# Side-chain swaps in a nanobody against an archaeal uL30 ribosomal protein

Target, an archaeal uL30 family protein: MGKEEKPLVAAILIRGMINLPKEVKDTLHMLRMDKKNTCVVYEATPSTLGMMRKVQHVITFGPITKEMYAELIKKRAQPFNDRTTDSRGKIAYNKFKEIDGKKIKPYFHLNNPKGGFGRIKRGVNQGGALGRREEMDSLIKVMM

Starting nanobody (VHH): EVQLVESGGGLVQAGGSLRLSCVASGIDISTKYFAWYRQPPGNERDWVATIYKDNIYRADSVKGRFTVSRDNAKNTLYLQMNSLEPEDTATYYCWDLYRAIWGQGTLVTVSS

Predicted starting complex, target first:
């Protein structure tokens, strides 16, 4: 995509994927989240938030500032060094993100948060750290 | 229960200005993520602008002409639209990201 400031949402996978329904696993795969502590950042649209709501019992998500996203890229971005083309030779833009001419992986692997996630004690419906947040910056900061 | 009510739409001539309001109830708007979208006749909803904390984001098509603000005392979001063009004709919606809630919309018609 071009270089314009767009509002962003971030999501972090908090729960493991064991015993999840196929629809939930498929949605996590489409979001590029397939292991614990994976963080993804997308444009904040009704569509991307709809996908996140479908899996809100295993992730936490909410708005991220552009300043925090820039810091996340600086500290945790991983280069994308794999093939960029599909079987027809066309660029598969869903395999990577391009920022300032550099190709990076479309996800970030973060550390466990300092002090833990807090209120995560039991299954999917326990509340606490899961689901929507009013901001993601403070959680991401302690997971970098 | 959270509700969003848009108002301030109407008929305006090209080059004119209009200010839309979105009154929120059941939620304190002061630092939260709200957006304006618009749906031109026969088309899908398009993103217009977003406010989150002190950050304002605007679609390229409205940069320099539209801005977003909030009045915390009135729990109200505003969309100031200047230099209106006929392509700005649409139903305008405010949207609460956190609860994924839409208002019912206010119609803006920009005549030549």
């Amino acid at each position: 995509m071009g270089k314009e400031e767009k509002p962003l949402v971030a999501a972090i996978l908090i729960r493991g994927m064991i015993n999840l329904p196929k629809e939930v696993k498929d949605t996590l795969h489409m979001l590029r989240m397939d292991k614990k502590n994976t963080c993804v950042v997308y444009e904040a649209t009704p569509s991307t938030l709809g996908m996140m709501r479908k899996v809100q019992h295993v992730i936490t998500f909410g708005p991220i500032t552009k300043e925090m996203y820039a810091e996340l890229i600086k500290k945790r971005a991983q280069p994308f060094n794999d093939r960029t083309t599909d079987s027809r030779g066309k660029i598969a833009y869903n395999k990577f993100k391009e920022i300032d001419g550099k190709k990076i992986k479309p996800y970030f692997h973060l550390n466990n948060p300092k002090g833990g996630f807090g209120r995560i004690k039991r299954g999917v419906n326990q509340g606490g750290a899961l689901g929507r947040r009013e901001e993601m910056d403070s959680l991401i900061k302690v997971m970098m | 229960e959270v509700q969003l009510v848009e108002s301030g739409g109407g008929l305006v001539q090209a080059g004119g200005s209009l200010r839309l309001s979105c009154v929120a109830s059941g939620i304190d708007i002061s630092t939260k993520y709200f957006a304006w979208y618009r749906q031109p006749p026969g088309n899908e909803r398009d993103w217009v602008a977003t406010i989150y904390k002190d950050n304002i984001y605007r679609a390229d098509s409205v940069k320099g002409r539209f801005t977003v603000s909030r009045d915390n005392a009135k729990n109200t979001l505003y969309l100031q639209m200047n230099s209106l063009e006929p392509e700005d004709t649409a139903t305008y919606y405010c949207w609460d990201l956190y609860r994924a809630i839409w208002g019912q919309g206010t119609l803006v018609t920009v005549s030549s």

The site included the target's charged E4–K6 segment, a nonpolar surface formed by P7, A44, P46, L49 and P63, and the R132–E134 loop. Numbering is sequential along each chain and follows no antibody scheme. All structures and outcomes were computed by structure prediction, and none was measured experimentally. Each trial made swaps in the nanobody and was compared with the parent sequence, the best design up to that point.

## Y52D+Y57D

In CDR2, Y52 lay against target P63 and hydrogen-bonded to the E134 backbone, while Y57 covered target E5, K6 and P7. Replacing both with aspartate ranked far lower, and no reliable binding mode emerged. Trading aromatic surface for negative charge near target glutamates was probably unfavorable, although the swaps could not be separated.

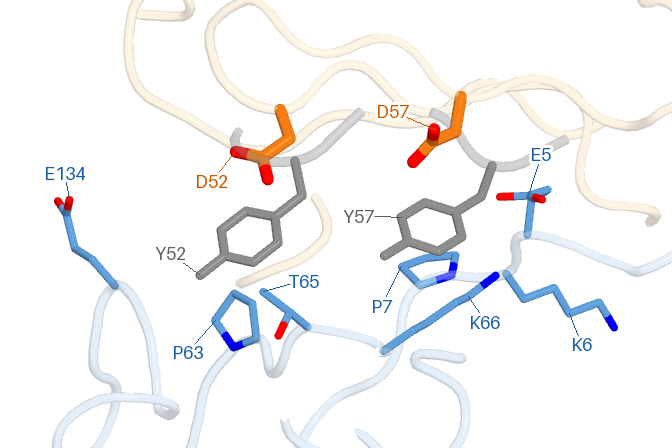
Y52D+Y57D near target E5–P7, P63 and E134, with old side chains gray, new ones orange and target residues blue. Dashes in these pictures mark polar contacts in a single prediction; the text follows the consensus of the predictions, so the two can differ.

## N55E

N55, also in CDR2, only grazed target T65, K66 and E67. Glutamate was predicted to improve binding and entered the parent sequence. It settled against target T65 and K66 and hydrogen-bonded to the K66 backbone. Its longer reach apparently outweighed any repulsion from target E67.

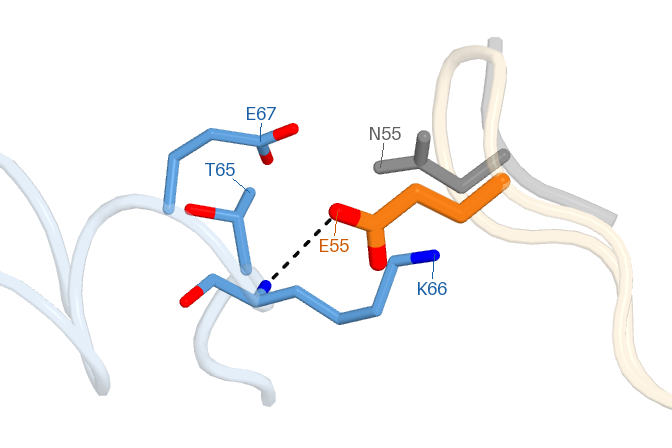
N55E beside target T65, K66 and E67.

## T50I

CDR2 residue T50 rested on target P7. With isoleucine, computed binding went down sharply. That contact survived, but the nanobody shifted and its W47 left the proline, suggesting too little room for the bulkier side chain.

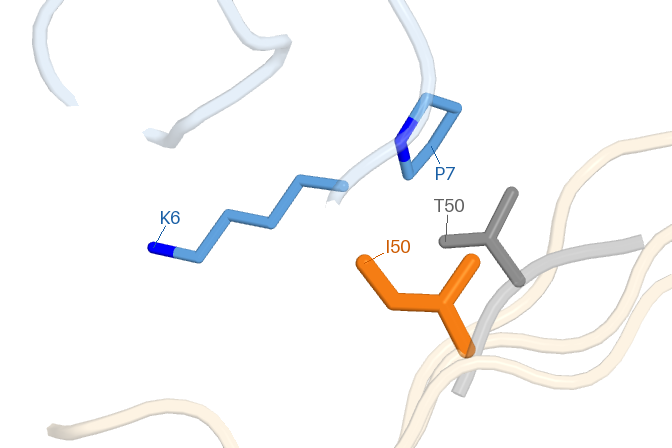
T50I beside target K6 and P7.

## Y57L

This trial replaced only the tyrosine spanning target E5–P7. Leucine brought a large predicted loss. It reached target E5 and K6 but missed P7, and nanobody W47 and Y52 lost their proline contacts. A flat ring may suit this stretch better than a branched chain.

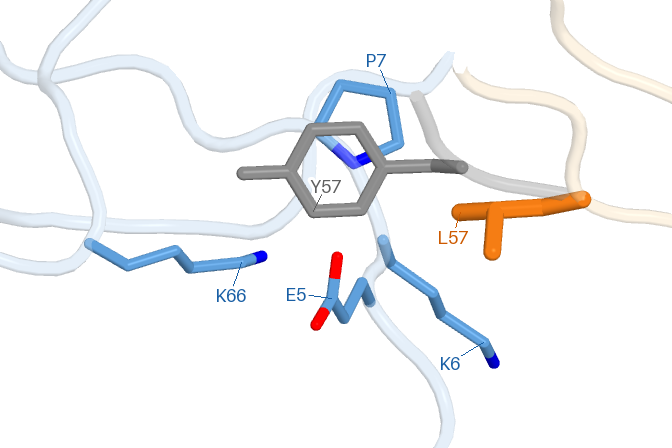
Y57L with target E5–P7 and K66.

## Y57W

Tryptophan offered a larger ring to the same target segment, E5–P7. The variant ranked lower. Although W57 touched the same residues as tyrosine, the nanobody moved, separating its Y33, W47 and Y52 from target A44, P7 and P63, respectively. Ring shape therefore seemed to matter too.

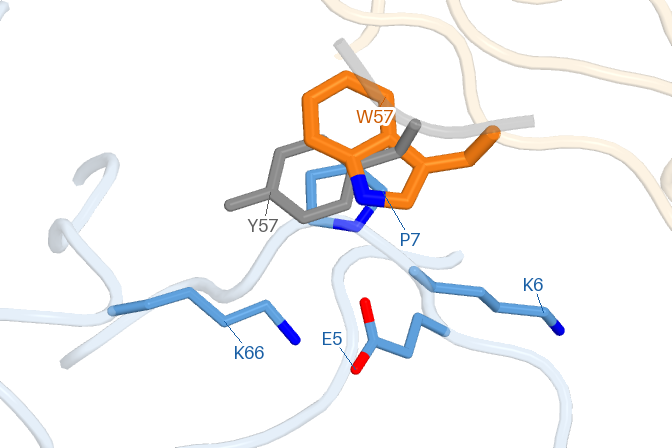
Y57W with target E5–P7 and K66.

## Y57H

Histidine put a smaller, more polar ring in place of the tyrosine over target E5–P7. It made a poorer predicted binder. H57 hydrogen-bonded to target E5 but gave up K6 and P7, and the pose shifted. The hydrogen bond apparently could not replace tyrosine's broad coverage.

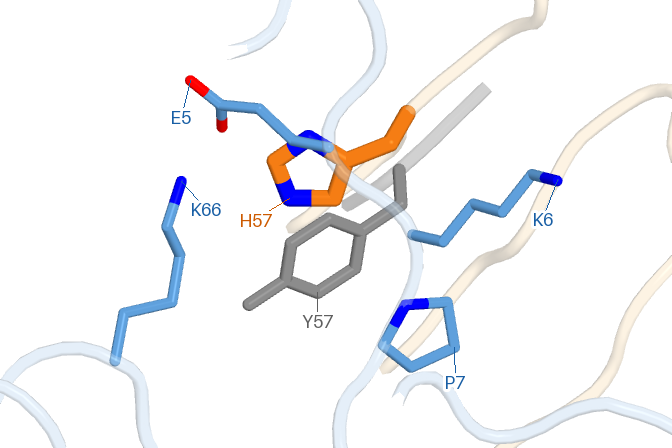
Y57H with target E5–P7 and K66.

## Y33M+W95Y

Y33 in CDR1 contacted target P7, A44 and P63, and W95 in CDR3 now lay against target L49. The pair gave a predicted gain and was carried forward. M33 touched target P7 and Y95 met P46, while nanobody L97 gained target A44 and Y98 gained V9 and L49. Smaller side chains may have let CDR3 settle differently, but neither swap could be credited alone.

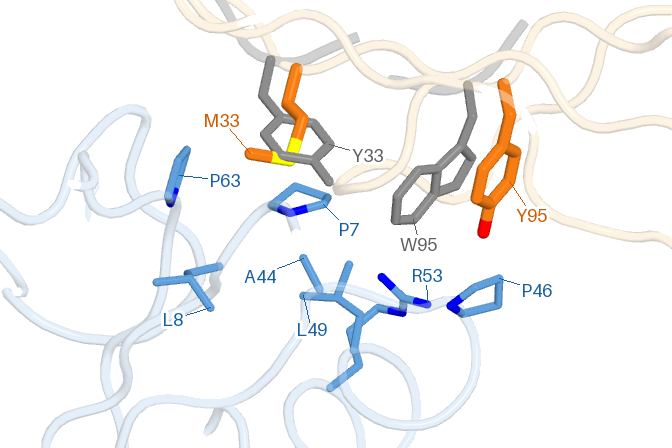
Y33M+W95Y among target P7, A44, P46, L49 and P63.

## Y98H

CDR3 residue Y98 touched target V9, L49, F61–P63 and R132, with hydrogen bonds from its backbone to R53 and to the backbone of G62. Histidine ranked higher and joined the parent sequence. It kept target F61, P63, R132 and the R53 bond, and formed a hydrogen bond to the R133 backbone. Nanobody Y52 also gained target I64 and T65. A compact polar ring probably fitted this backbone-lined spot better.

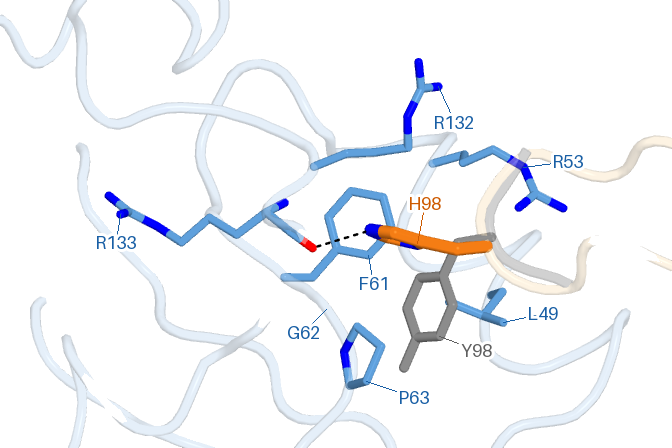
Y98H among target R53, F61–P63, R132 and R133.

## K32R+Y57H

K32 in CDR1 leaned on target E134, and Y57 still covered E5–P7. Together, the swaps were predicted to impair binding severely. R32 formed a salt bridge with target E134 and H57 bonded to the E5 backbone, but nanobody H98 lost its bond to target R53. Y57H was the likelier cause, having already ranked lower alone.

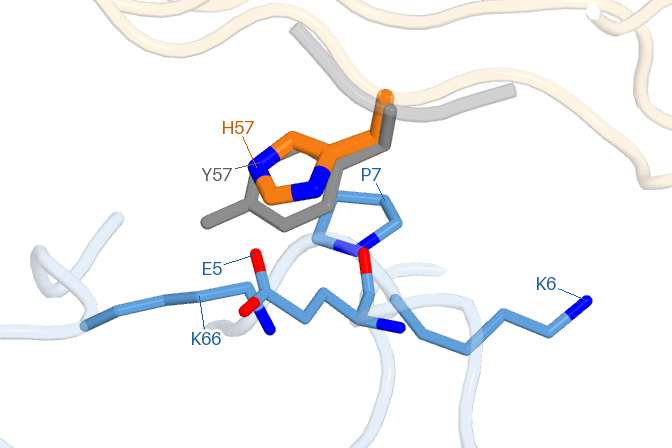
Y57H with target E5–P7 and K66.

## Y95K

Y95 rested against target P46, in a helix. Lysine ranked much lower, and the model could not place the nanobody with confidence. A positive charge was probably poorly tolerated against this nonpolar surface.

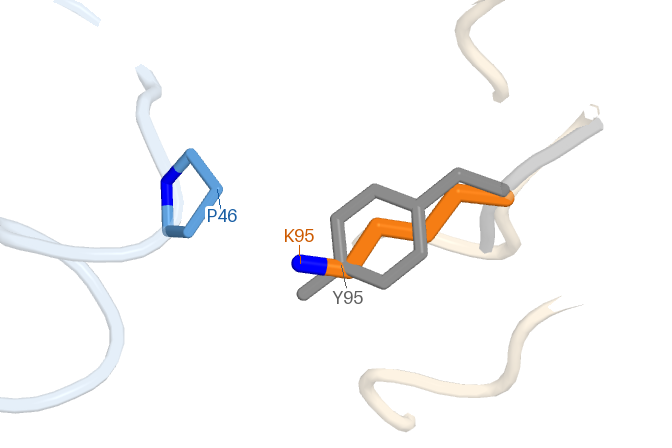
Y95K near target P46, with the variant superimposed on the parent sequence's pose.

## Y52S

Y52 now extended along target P63, I64 and T65. Computed binding fell steeply with serine. S52 made no lasting contact, and nanobody E55 lost its bond to the target K66 backbone. The ring likely both covered the target and held CDR2 in position.

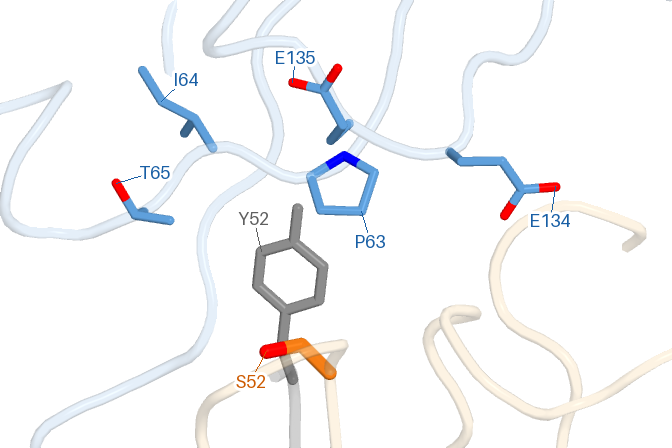
Y52S near target P63–T65, E134 and E135.

## T50N

Asparagine replaced the threonine lying on target P7. The predicted loss was large, and no dependable pose was found. With isoleucine also disfavored, this position seemed to require threonine's small size and particular shape.

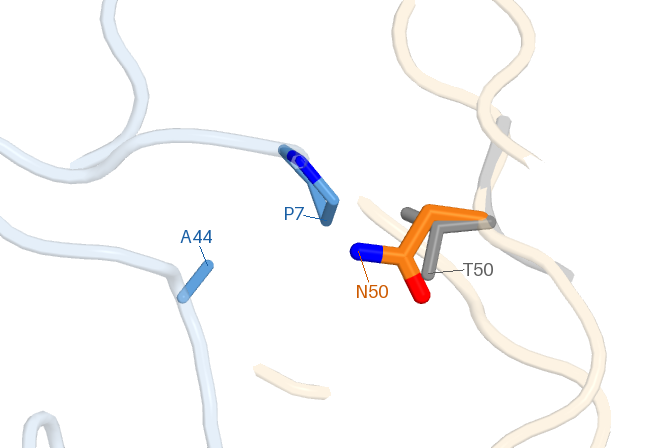
T50N near target P7 and A44, with the variant superimposed on the parent sequence's pose.

## E55H

E55 lay along target T65 and K66, hydrogen-bonded to the latter's backbone. Histidine was predicted to impair binding. It retained only target T65, and nanobody Y52 lost target I64 and T65. As with the original asparagine, the missing backbone bond was a plausible explanation.

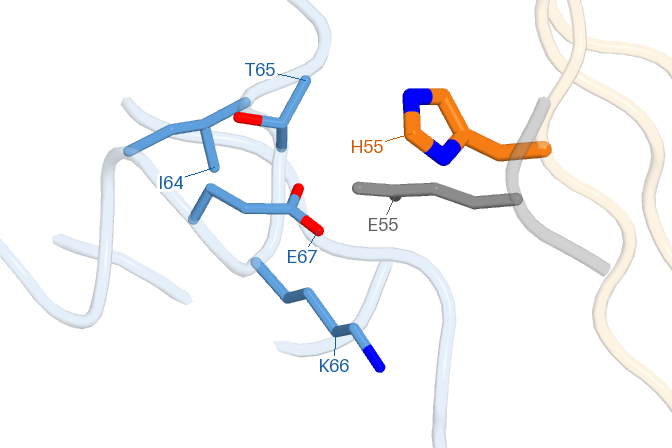
E55H beside target I64–E67.

## R99Y

R99 in CDR3 formed a salt bridge with target E134. Tyrosine left the ranking essentially unchanged and was not retained. Y99 lay against target R132, while nanobody K32 took over the bridge to target E134, perhaps compensating for the lost arginine.

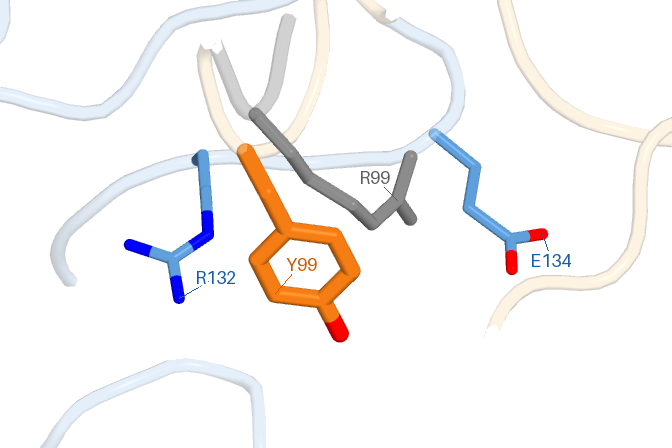
R99Y near target R132 and E134.

## K32R+Y95S

In the parent sequence, K32 touched target E134 and Y95 touched P46. Computed binding stayed about level, and neither swap was kept. R32 made a salt bridge with target E134, whereas S95 had no persistent contact. Either the ring at 95 was dispensable or arginine offset its loss.

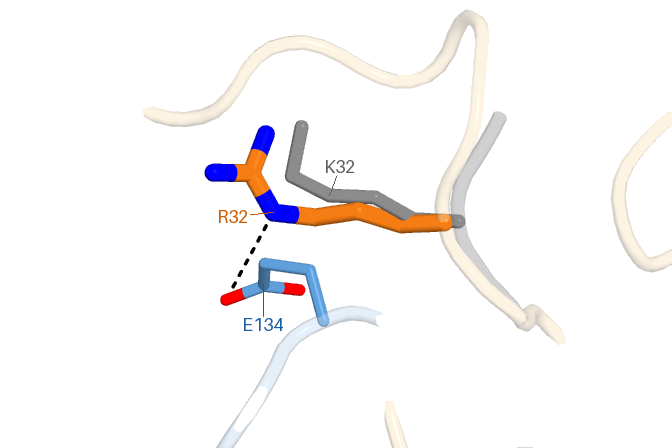
K32R beside target E134.

## The final design

The best design carried Y33M+N55E+W95Y+Y98H and ranked far higher than the start, with a confidently predicted interface.

Final sequence: EVQLVESGGGLVQAGGSLRLSCVASGIDISTKMFAWYRQPPGNERDWVATIYKDEIYRADSVKGRFTVSRDNAKNTLYLQMNSLEPEDTATYYCYDLHRAIWGQGTLVTVSS

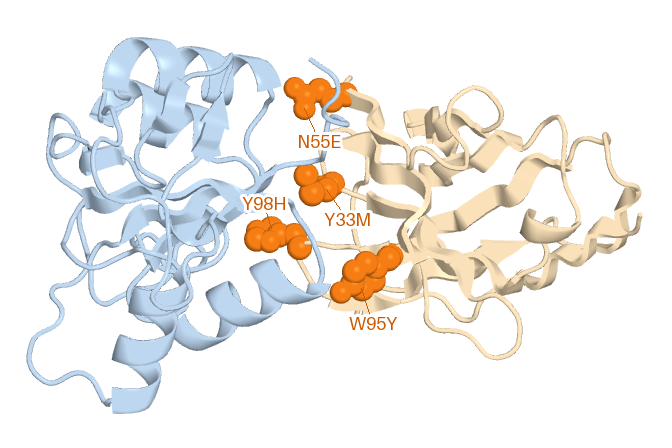
The final complex, with the target pale blue, the nanobody pale orange and the changed side chains as orange spheres.

## What the target wants from a binder

The predictions favored a closely fitted CDR2: threonine at 50 against target P7, tyrosine at 52 along target P63–T65, and tyrosine at 57 across target E5–P7. Glutamate at 55 added a bond to the target K66 backbone. In CDR3, histidine was preferred to tyrosine at 98, between target F61, P63 and the R132–R133 loop.

M33 and Y95, favored as a pair, joined nanobody Y37, W47 and L97 in covering the target's nonpolar surface. Positions 32 and 99 appeared more permissive, although every variant kept a basic residue at one or both to face target E134.

The changes to avoid, on these predictions, were larger side chains at 50, loss of the ring at 52, any of the tested replacements at 57, histidine at 55 and lysine at 95. New hydrogen bonds and salt bridges gave no assurance of a predicted gain when the surrounding fit was disturbed.